User: The target is a helix-turn-helix DNA binding domain protein.

Target sequence: MKVTVTAEWQEFHRNDVHGHRVEVAGYTAVVEQVSKADWKNGDYSPVWQLTVLQDHLRIVEVGQRDTLQDAKSAAETVIQADIQRNYNGAV

Starting nanobody: EVQLVESGGGLVQPGRSLTLSCAASGFLFQFNLMGWYRQAPGKQRELVAAIMDRSTVYADSVKGRFTISRDNAKNSIYLQMNSLRPEDTALYYCAAYDSDEIGFYWGQGTQVTVSS

A model of the two together, with the target as the first chain:
Amino acid sequence: MKVTVTAEWQEFHRNDVHGHRVEVAGYTAVVEQVSKADWKNGDYSPVWQLTVLQDHLRIVEVGQRDTLQDAKSAAETVIQADIQRNYNGAV
Amino acid sequence: EVQLVESGGGLVQPGRSLTLSCAASGFLFQFNLMGWYRQAPGKQRELVAAIMDRSTVYADSVKGRFTISRDNAKNSIYLQMNSLRPEDTALYYCAAYDSDEIGFYWGQGTQVTVSS
Repeated sequence: MKVTVTAEWQEFHRNDVHGHRVEVAGYTAVVEQVSKADWKNGDYSPVWQLTVLQDHLRIVEVGQRDTLQDAKSAAETVIQADIQRNYNGAV
Repeated sequence: EVQLVESGGGLVQPGRSLTLSCAASGFLFQFNLMGWYRQAPGKQRELVAAIMDRSTVYADSVKGRFTISRDNAKNSIYLQMNSLRPEDTALYYCAAYDSDEIGFYWGQGTQVTVSS
């Protein structure tokens, strides 16, 4: 059976951090806008930090993307793949 | 408010060791998930090591060289970095997950530079 994830992201502002989060199928994805250091060149560019957790504990994915849309898409893809892997293993 | 303060970064020669420290302040509660992340110029921020209640996770590139540990009495985590290589050069961040608000606290980072 093919598993498909549909996520309803919610925007938040916490401690001056702009972010989006979703909970679906026991997963949590958090996407937060952060300043990134290009310490070697002194250049700081904002990016989106992505974290995907299962049950608020197991790290499924950590990464960053240059756009919010890419971060959300990456999170949904990772969640769908992890659900599919667990389903295949149980069957 | 919660603040994470990293320390222990510096300039070292290849093959040497460093210990990073991260102290959480502003709360008395323990975080169930804390970790070390790093970001080199032009690269994505990557997980280096994470510590949970009863387990640890390491990036493949640091397994056997780095060790994460936790001192609950001091509300701190540490990263022991042995056999350092130039490719370990990065800004190292401490992070703590807040499951009640579904978000992370991030430190400002401590610089580690490994160069001849």

Expert: All structures and outcomes here are computed predictions, plausible but not confirmed by measurement.

User: Numbering sequentially along each chain, the binder's Phe104 in CDR3 rests against target Thr51, and its backbone hydrogen-bonds to target Arg14 and Glu32. Is Phe104Lys something I'd regret ordering?

Expert: Probably; predicted binding gets worse. The variant has no reliable placement on the target. A charged, flexible lysine is likely a poor substitute for a ring lying against a strand.

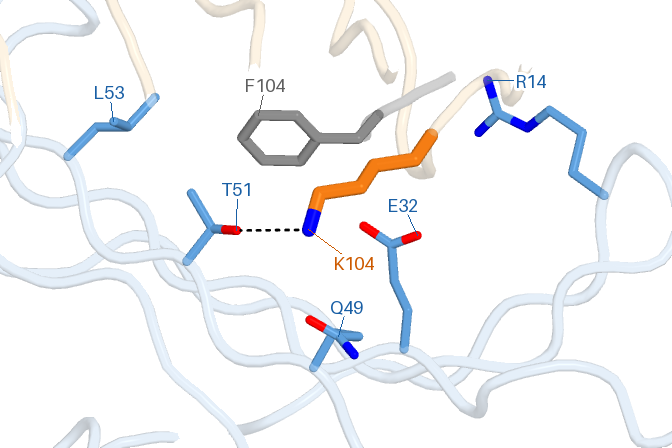
Phe104Lys, with the old side chain gray, the new one orange, and target Arg14, Glu32 and Thr51 blue. These views use one predicted model apiece and draw its polar contacts as dashes; only those that persist from model to model count as bonds in the text.

User: Binder Glu101, also in CDR3, leans on target Arg14 and makes a backbone hydrogen bond to target Arg21. Summarise the binding consequence of Glu101Asp.

Expert: Enhanced binding is predicted, making this the best design so far. Asp101 keeps the backbone bond and forms salt bridges with target Arg14 and Arg21, while binder Ile102 gains a backbone bond to the latter. The shorter side chain seems to position the same negative charge better.

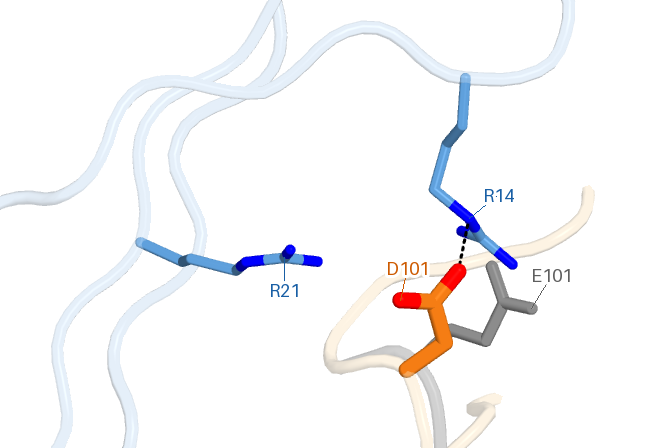
Glu101Asp beside target Arg14 and Arg21.

User: Keeping Asp101, consider Met52Asn in CDR2 with Ile102Leu and Gly103Ala in CDR3. Met52 touches target Leu57, Ile102 nestles among target Arg21, Glu23, Thr28 and His56, and Gly103 grazes target Arg14, Val30 and Glu32. Does the combination compromise binding?

Expert: Yes, severely, in the prediction. No dependable bound arrangement emerges. Lost hydrophobic contact or crowding in the loop could be responsible, but the changes can't be separated.

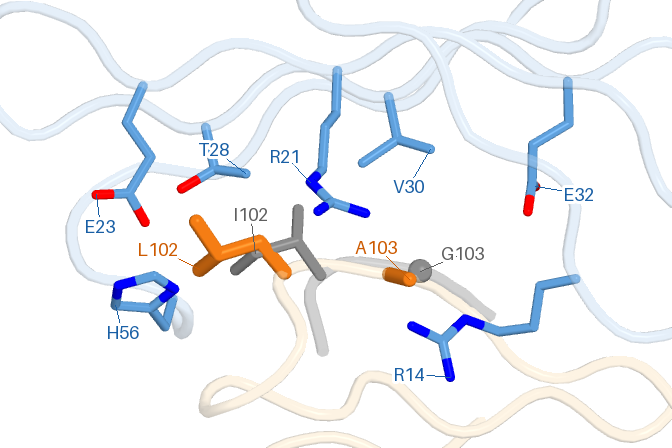
Ile102Leu and Gly103Ala near target Arg14, Arg21, Glu23, Thr28 and His56.

User: In CDR3, Asp98 forms a salt bridge with target Arg14, Gly103 skims the same residue, and Phe104 covers target Val30, Glu32 and Thr51. Does a variant with Asp98Leu, Gly103Tyr and Phe104Ile improve on the best design so far?

Expert: No, modelled binding declines sharply, and the binder's placement becomes uncertain. Removing a charge, enlarging the glycine and losing the ring at 104 may each contribute.

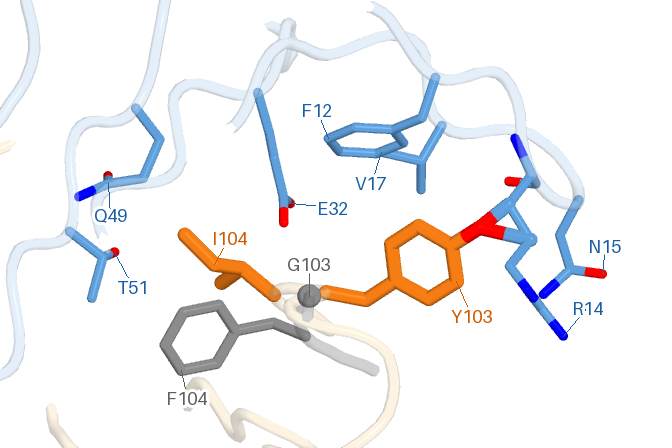
Phe104Ile and Gly103Tyr near target Phe12, Arg14, Glu32 and Thr51.

User: Binder Asn32 in CDR1 only brushes target Leu57. Would I regret ordering Asn32Lys?

Expert: Probably; expected binding gets far worse, with no convincing complex. Such a light contact hardly explains the loss, though a long, charged side chain may fit badly beside leucine.

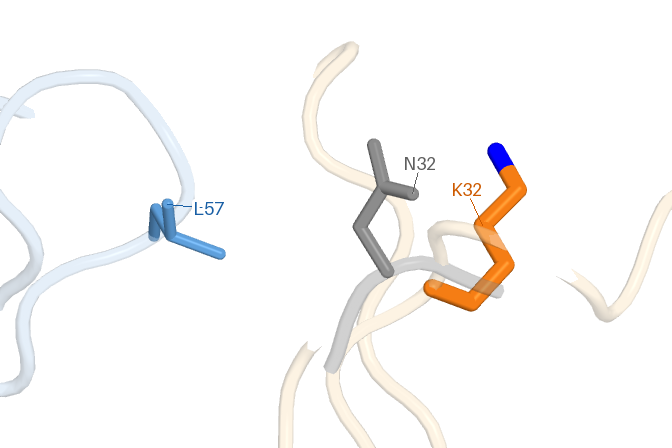
Asn32Lys laid onto the earlier design's pose, beside target Leu57.

User: Binder Tyr97 in CDR3 lies against target Leu53 and His56 and hydrogen-bonds to the histidine. Summarise the effect of Tyr97Asp.

Expert: Greatly reduced binding is predicted, and the new contacts can't be trusted. Tyrosine offers a broad ring with a polar tip, and aspartate probably lacks both the reach and the hydrophobic surface for this patch.

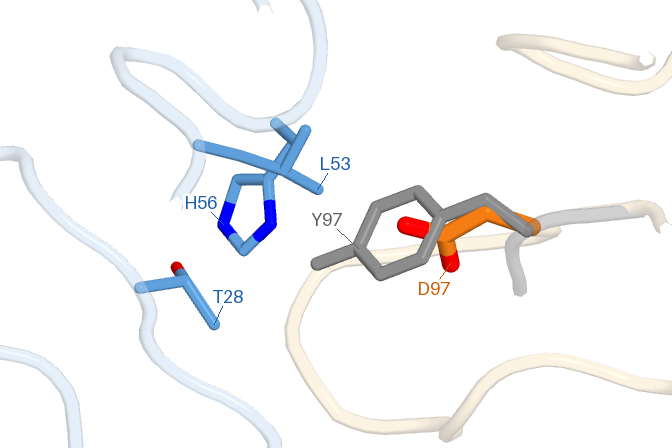
Tyr97Asp laid onto the earlier design's pose, with target Thr28, Leu53 and His56.

User: Take Asp101Glu, Ile102Tyr and Phe104Glu together. Asp101 pairs with target Arg14 and Arg21, Ile102 fills the site around target Thr28, and Phe104 covers target Val30, Glu32 and Thr51. Do these changes compromise binding?

Expert: Yes, computed binding suffers heavily, with no settled binding mode. The variant undoes the favorable aspartate, adds bulk at 102 and puts an acid near target Glu32, and any of these might hurt.

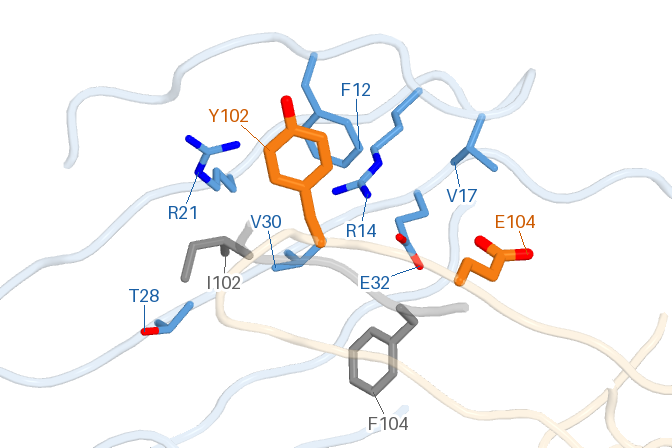
Ile102Tyr and Phe104Glu near target Arg14, Arg21, Thr28, Val30 and Glu32.

User: Besides that ring contact, binder Phe104 has its backbone bonds to target Arg14 and Glu32. Compared with the best design so far, does Phe104Pro improve binding?

Expert: No, predicted binding falls steeply, and the binder finds no clear seat. Proline lacks a backbone NH and restricts the loop, so it probably disrupts hydrogen bonding as well as removing the aromatic surface.

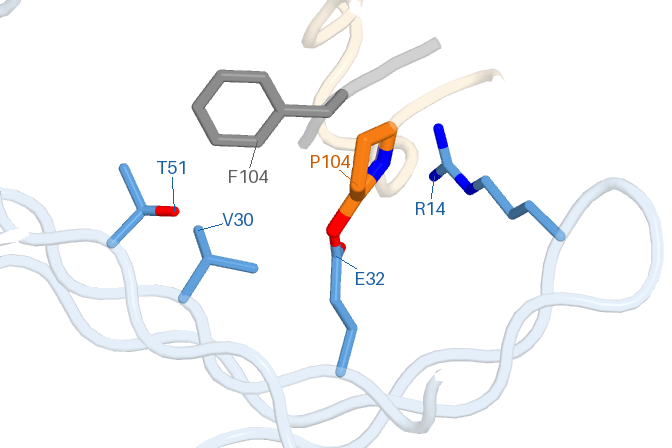
Phe104Pro with target Arg14, Val30, Glu32 and Thr51.

User: Binder Ser55 in CDR2 makes no lasting contact with the target. Is Ser55Gly an order I'd regret?

Expert: No, it greatly improves predicted binding and becomes the best design so far. Gly55 makes no lasting contact either. Elsewhere, binder Glu1 meets target Asn15, binder Pro41 meets target Lys40, and binder Gln39 hydrogen-bonds to the backbone of target Lys36. The binder loses Met52's contact with target Leu57, Asp98's salt bridge to target Arg14 and Asp101's backbone bond to target Arg21. Glycine may let the binder settle differently, but the contacts don't clearly explain the gain.

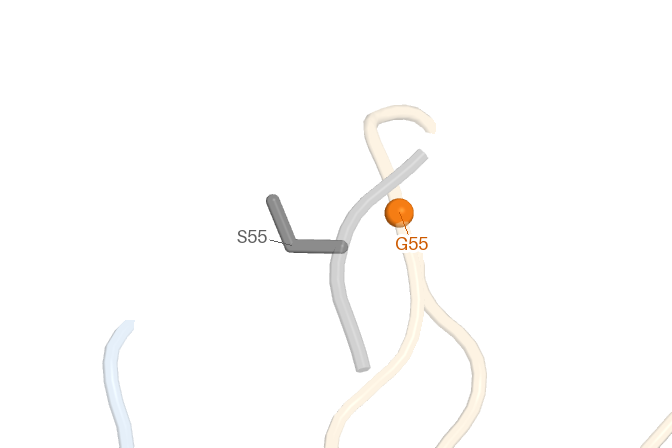
Ser55Gly, with no target residue close enough to draw.

User: With Gly55 carried forward, consider Asn32Trp, Asp101Trp and Phe104Glu. Asn32 grazes target His56 and Leu57, Asp101 pairs with target Arg14 and Arg21, and Phe104 lies over target Val30, Glu32 and Thr51. Summarise the consequence.

Expert: Much weaker binding is expected, with no trustworthy complex to inspect. Lost salt bridges, repulsion from target Glu32 and tryptophan's bulk are all candidate causes.

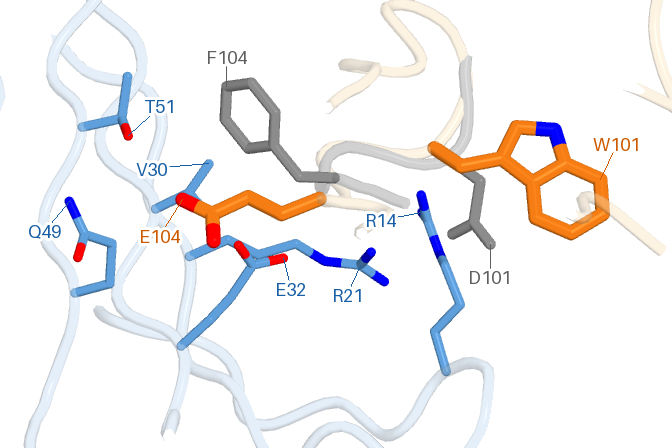
Phe104Glu and Asp101Trp laid onto the earlier design's pose, with target Arg14, Arg21, Glu32 and Thr51.

User: Binder Ile102 sits among target Arg21, Glu23, Thr28 and His56, with a backbone bond to that arginine. Does Ile102Trp compromise binding?

Expert: Yes, by a large predicted margin. Tryptophan keeps those neighbors and adds target Val22, but loses the backbone bond. Binder Asp101 regains its backbone bond to target Arg21, while binder Glu1 leaves target Asn15. The large ring probably shifts the loop, so touching more of the target needn't mean fitting better.

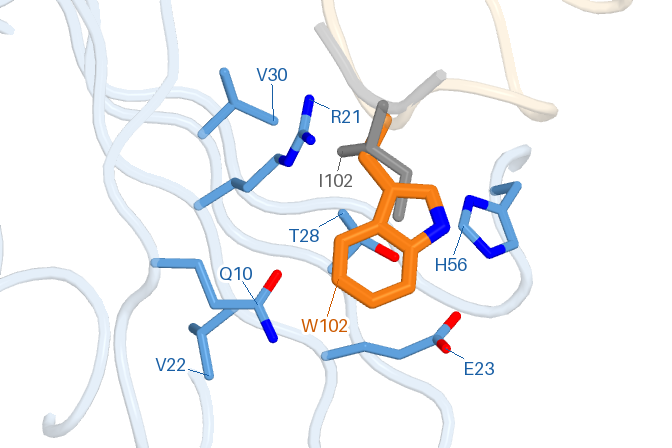
Ile102Trp among target Arg21, Val22, Glu23, Thr28 and His56.

User: Binder Gln30 in CDR1 has no consistent partner on the target. Does Gln30Arg improve on the best design so far?

Expert: No, modelled binding is about on a par, so the change isn't kept. Arginine finds no partner either, which may be why the added charge matters little.

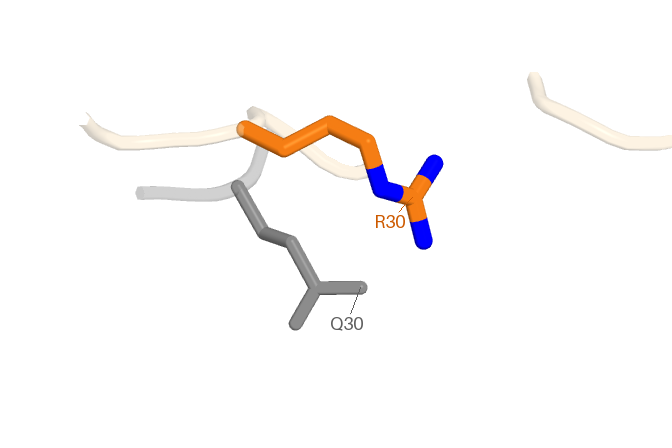
Gln30Arg, with no target residue within drawing range.

User: Binder Asp98 now only brushes target Arg14, while Ile102 and Phe104 still sit at target Thr28 and Thr51, respectively. Would I regret ordering Asp98Gln, Ile102Trp and Phe104Tyr together?

Expert: Probably; predicted binding gets far worse, and the bound arrangement is unclear. Ile102Trp is damaging alone and could suffice, so this says little about the other changes.

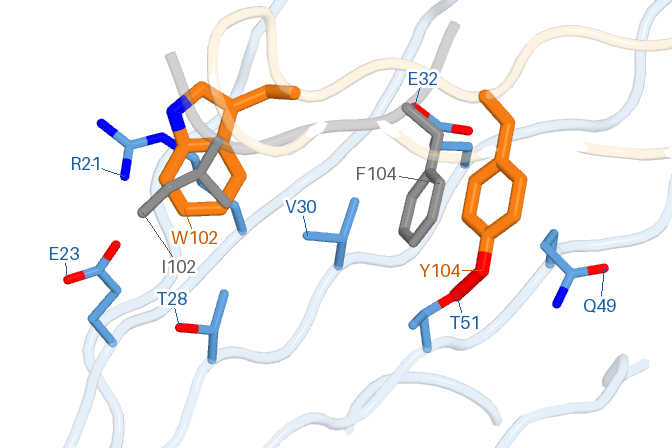
Ile102Trp and Phe104Tyr near target Arg21, Glu23, Thr28, Glu32 and Thr51.

User: Summarise the consequence of Phe104Val, which replaces the binder's ring over target Val30, Glu32 and Thr51.

Expert: Greatly reduced binding is computed. Valine keeps the backbone bond to target Glu32 but loses the ring's packing, and binder Ile102 lets go of target His56. Contacts gained by binder Leu33, Gln39 and Asp98, with target Leu53, Gln64 and Arg14 respectively, don't compensate. Valine is hydrophobic but apparently too small to cover this surface.

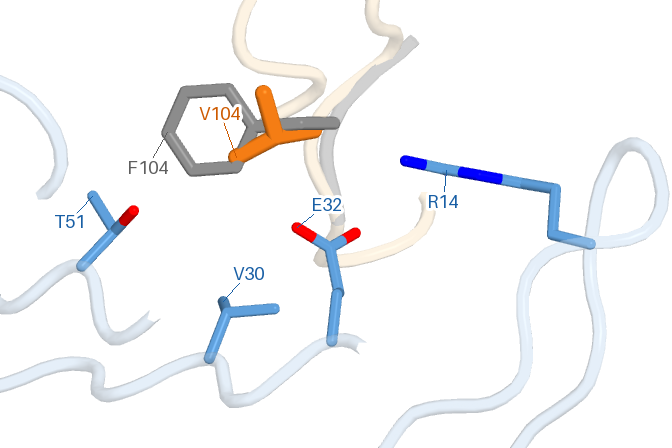
Phe104Val with target Arg14, Val30, Glu32 and Thr51.

User: Consider Gln30Arg and Met34Val in CDR1 with Gly55Ser in CDR2. None of the old residues steadily touches the target. Does this variant compromise binding?

Expert: No, it's a predicted improvement and becomes the best design so far. The new residues also lack steady contacts, but binder Leu33 now meets target Leu53, and binder Met52 meets target Leu57 and Ile59. The loops may sit better against this hydrophobic patch. Met34Val is a tempting explanation, since Gln30Arg alone is neutral and glycine outperforms serine at 55 in the earlier comparison, but no variant isolates it.

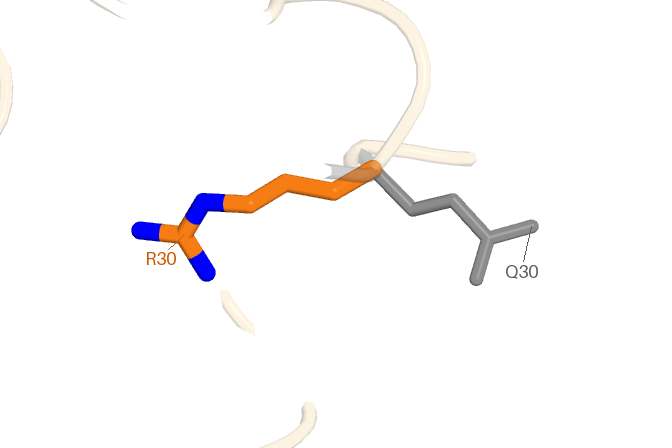
Gln30Arg in the combined variant, with no target residue near enough to show.

User: On that design, binder Ile102 still contacts target Arg21, Glu23, Thr28 and His56. Does Ile102Gln improve binding?

Expert: No, expected binding declines greatly. Glutamine hydrogen-bonds to target Glu23 and touches the other neighbors, but loses the backbone bond to target Arg21. Binder Asp101 loses its salt bridge to target Arg21 and its backbone bond to target Arg14, although binder Phe104 gains one to the latter. The new polar contact seems to come at the expense of the surrounding network.

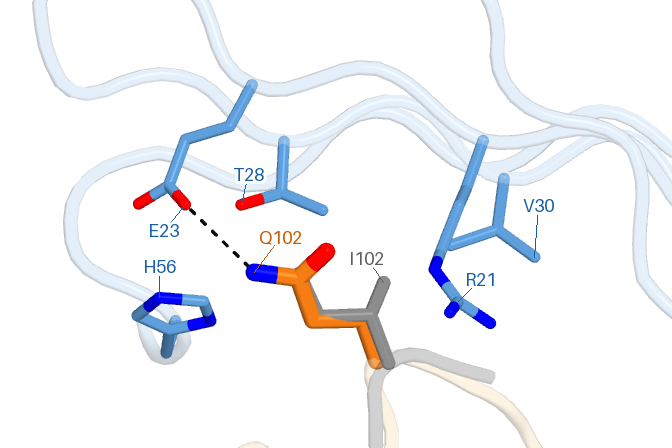
Ile102Gln among target Arg21, Glu23, Thr28, Val30 and His56.

User: Which design is best overall?

Expert: The one carrying Gln30Arg, Met34Val and Glu101Asp, with serine back at 55. It is predicted to bind far better than the start, and its interface is modelled with confidence.

Final sequence: EVQLVESGGGLVQPGRSLTLSCAASGFLFRFNLVGWYRQAPGKQRELVAAIMDRSTVYADSVKGRFTISRDNAKNSIYLQMNSLRPEDTALYYCAAYDSDDIGFYWGQGTQVTVSS

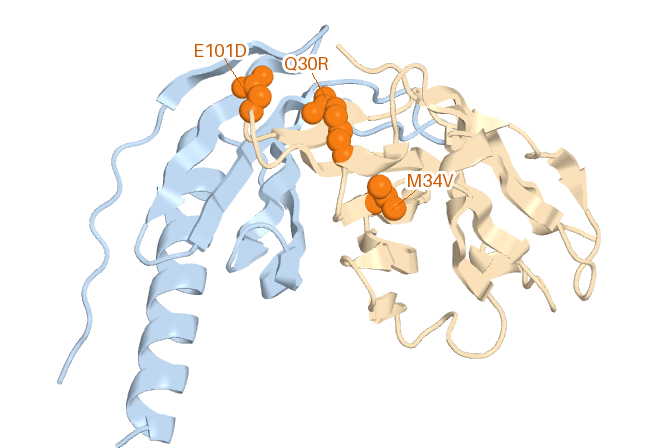
The final complex, with the target pale blue, the binder pale orange and side chains that differ from the start as orange spheres.

User: What does this target want from a binder?

Expert: The predictions favor a CDR3 that fits closely against the target's strands and bonds to them through its backbone. At binder position 101, they favor a short acid pairing with target Arg14 and Arg21. At 102, compact, hydrophobic isoleucine does far better than tryptophan or glutamine. Position 104 suits phenylalanine over target Glu32 and Thr51, and 97 suits tyrosine against target Leu53 and His56.

Around that core, binder Leu33 and Met52 cover target Leu53, Leu57 and Ile59. The framework joins in, with Tyr37 on target Val62 and Trp106 bonding to target Glu32, though no variant tests those positions. Residues without direct contacts can also matter, apparently depending on the surrounding sequence.

The predictions argue against lysine, proline or valine at 104, aspartate at 97 and lysine at 32, and against gaining a contact at 102 at the cost of its backbone hydrogen bond.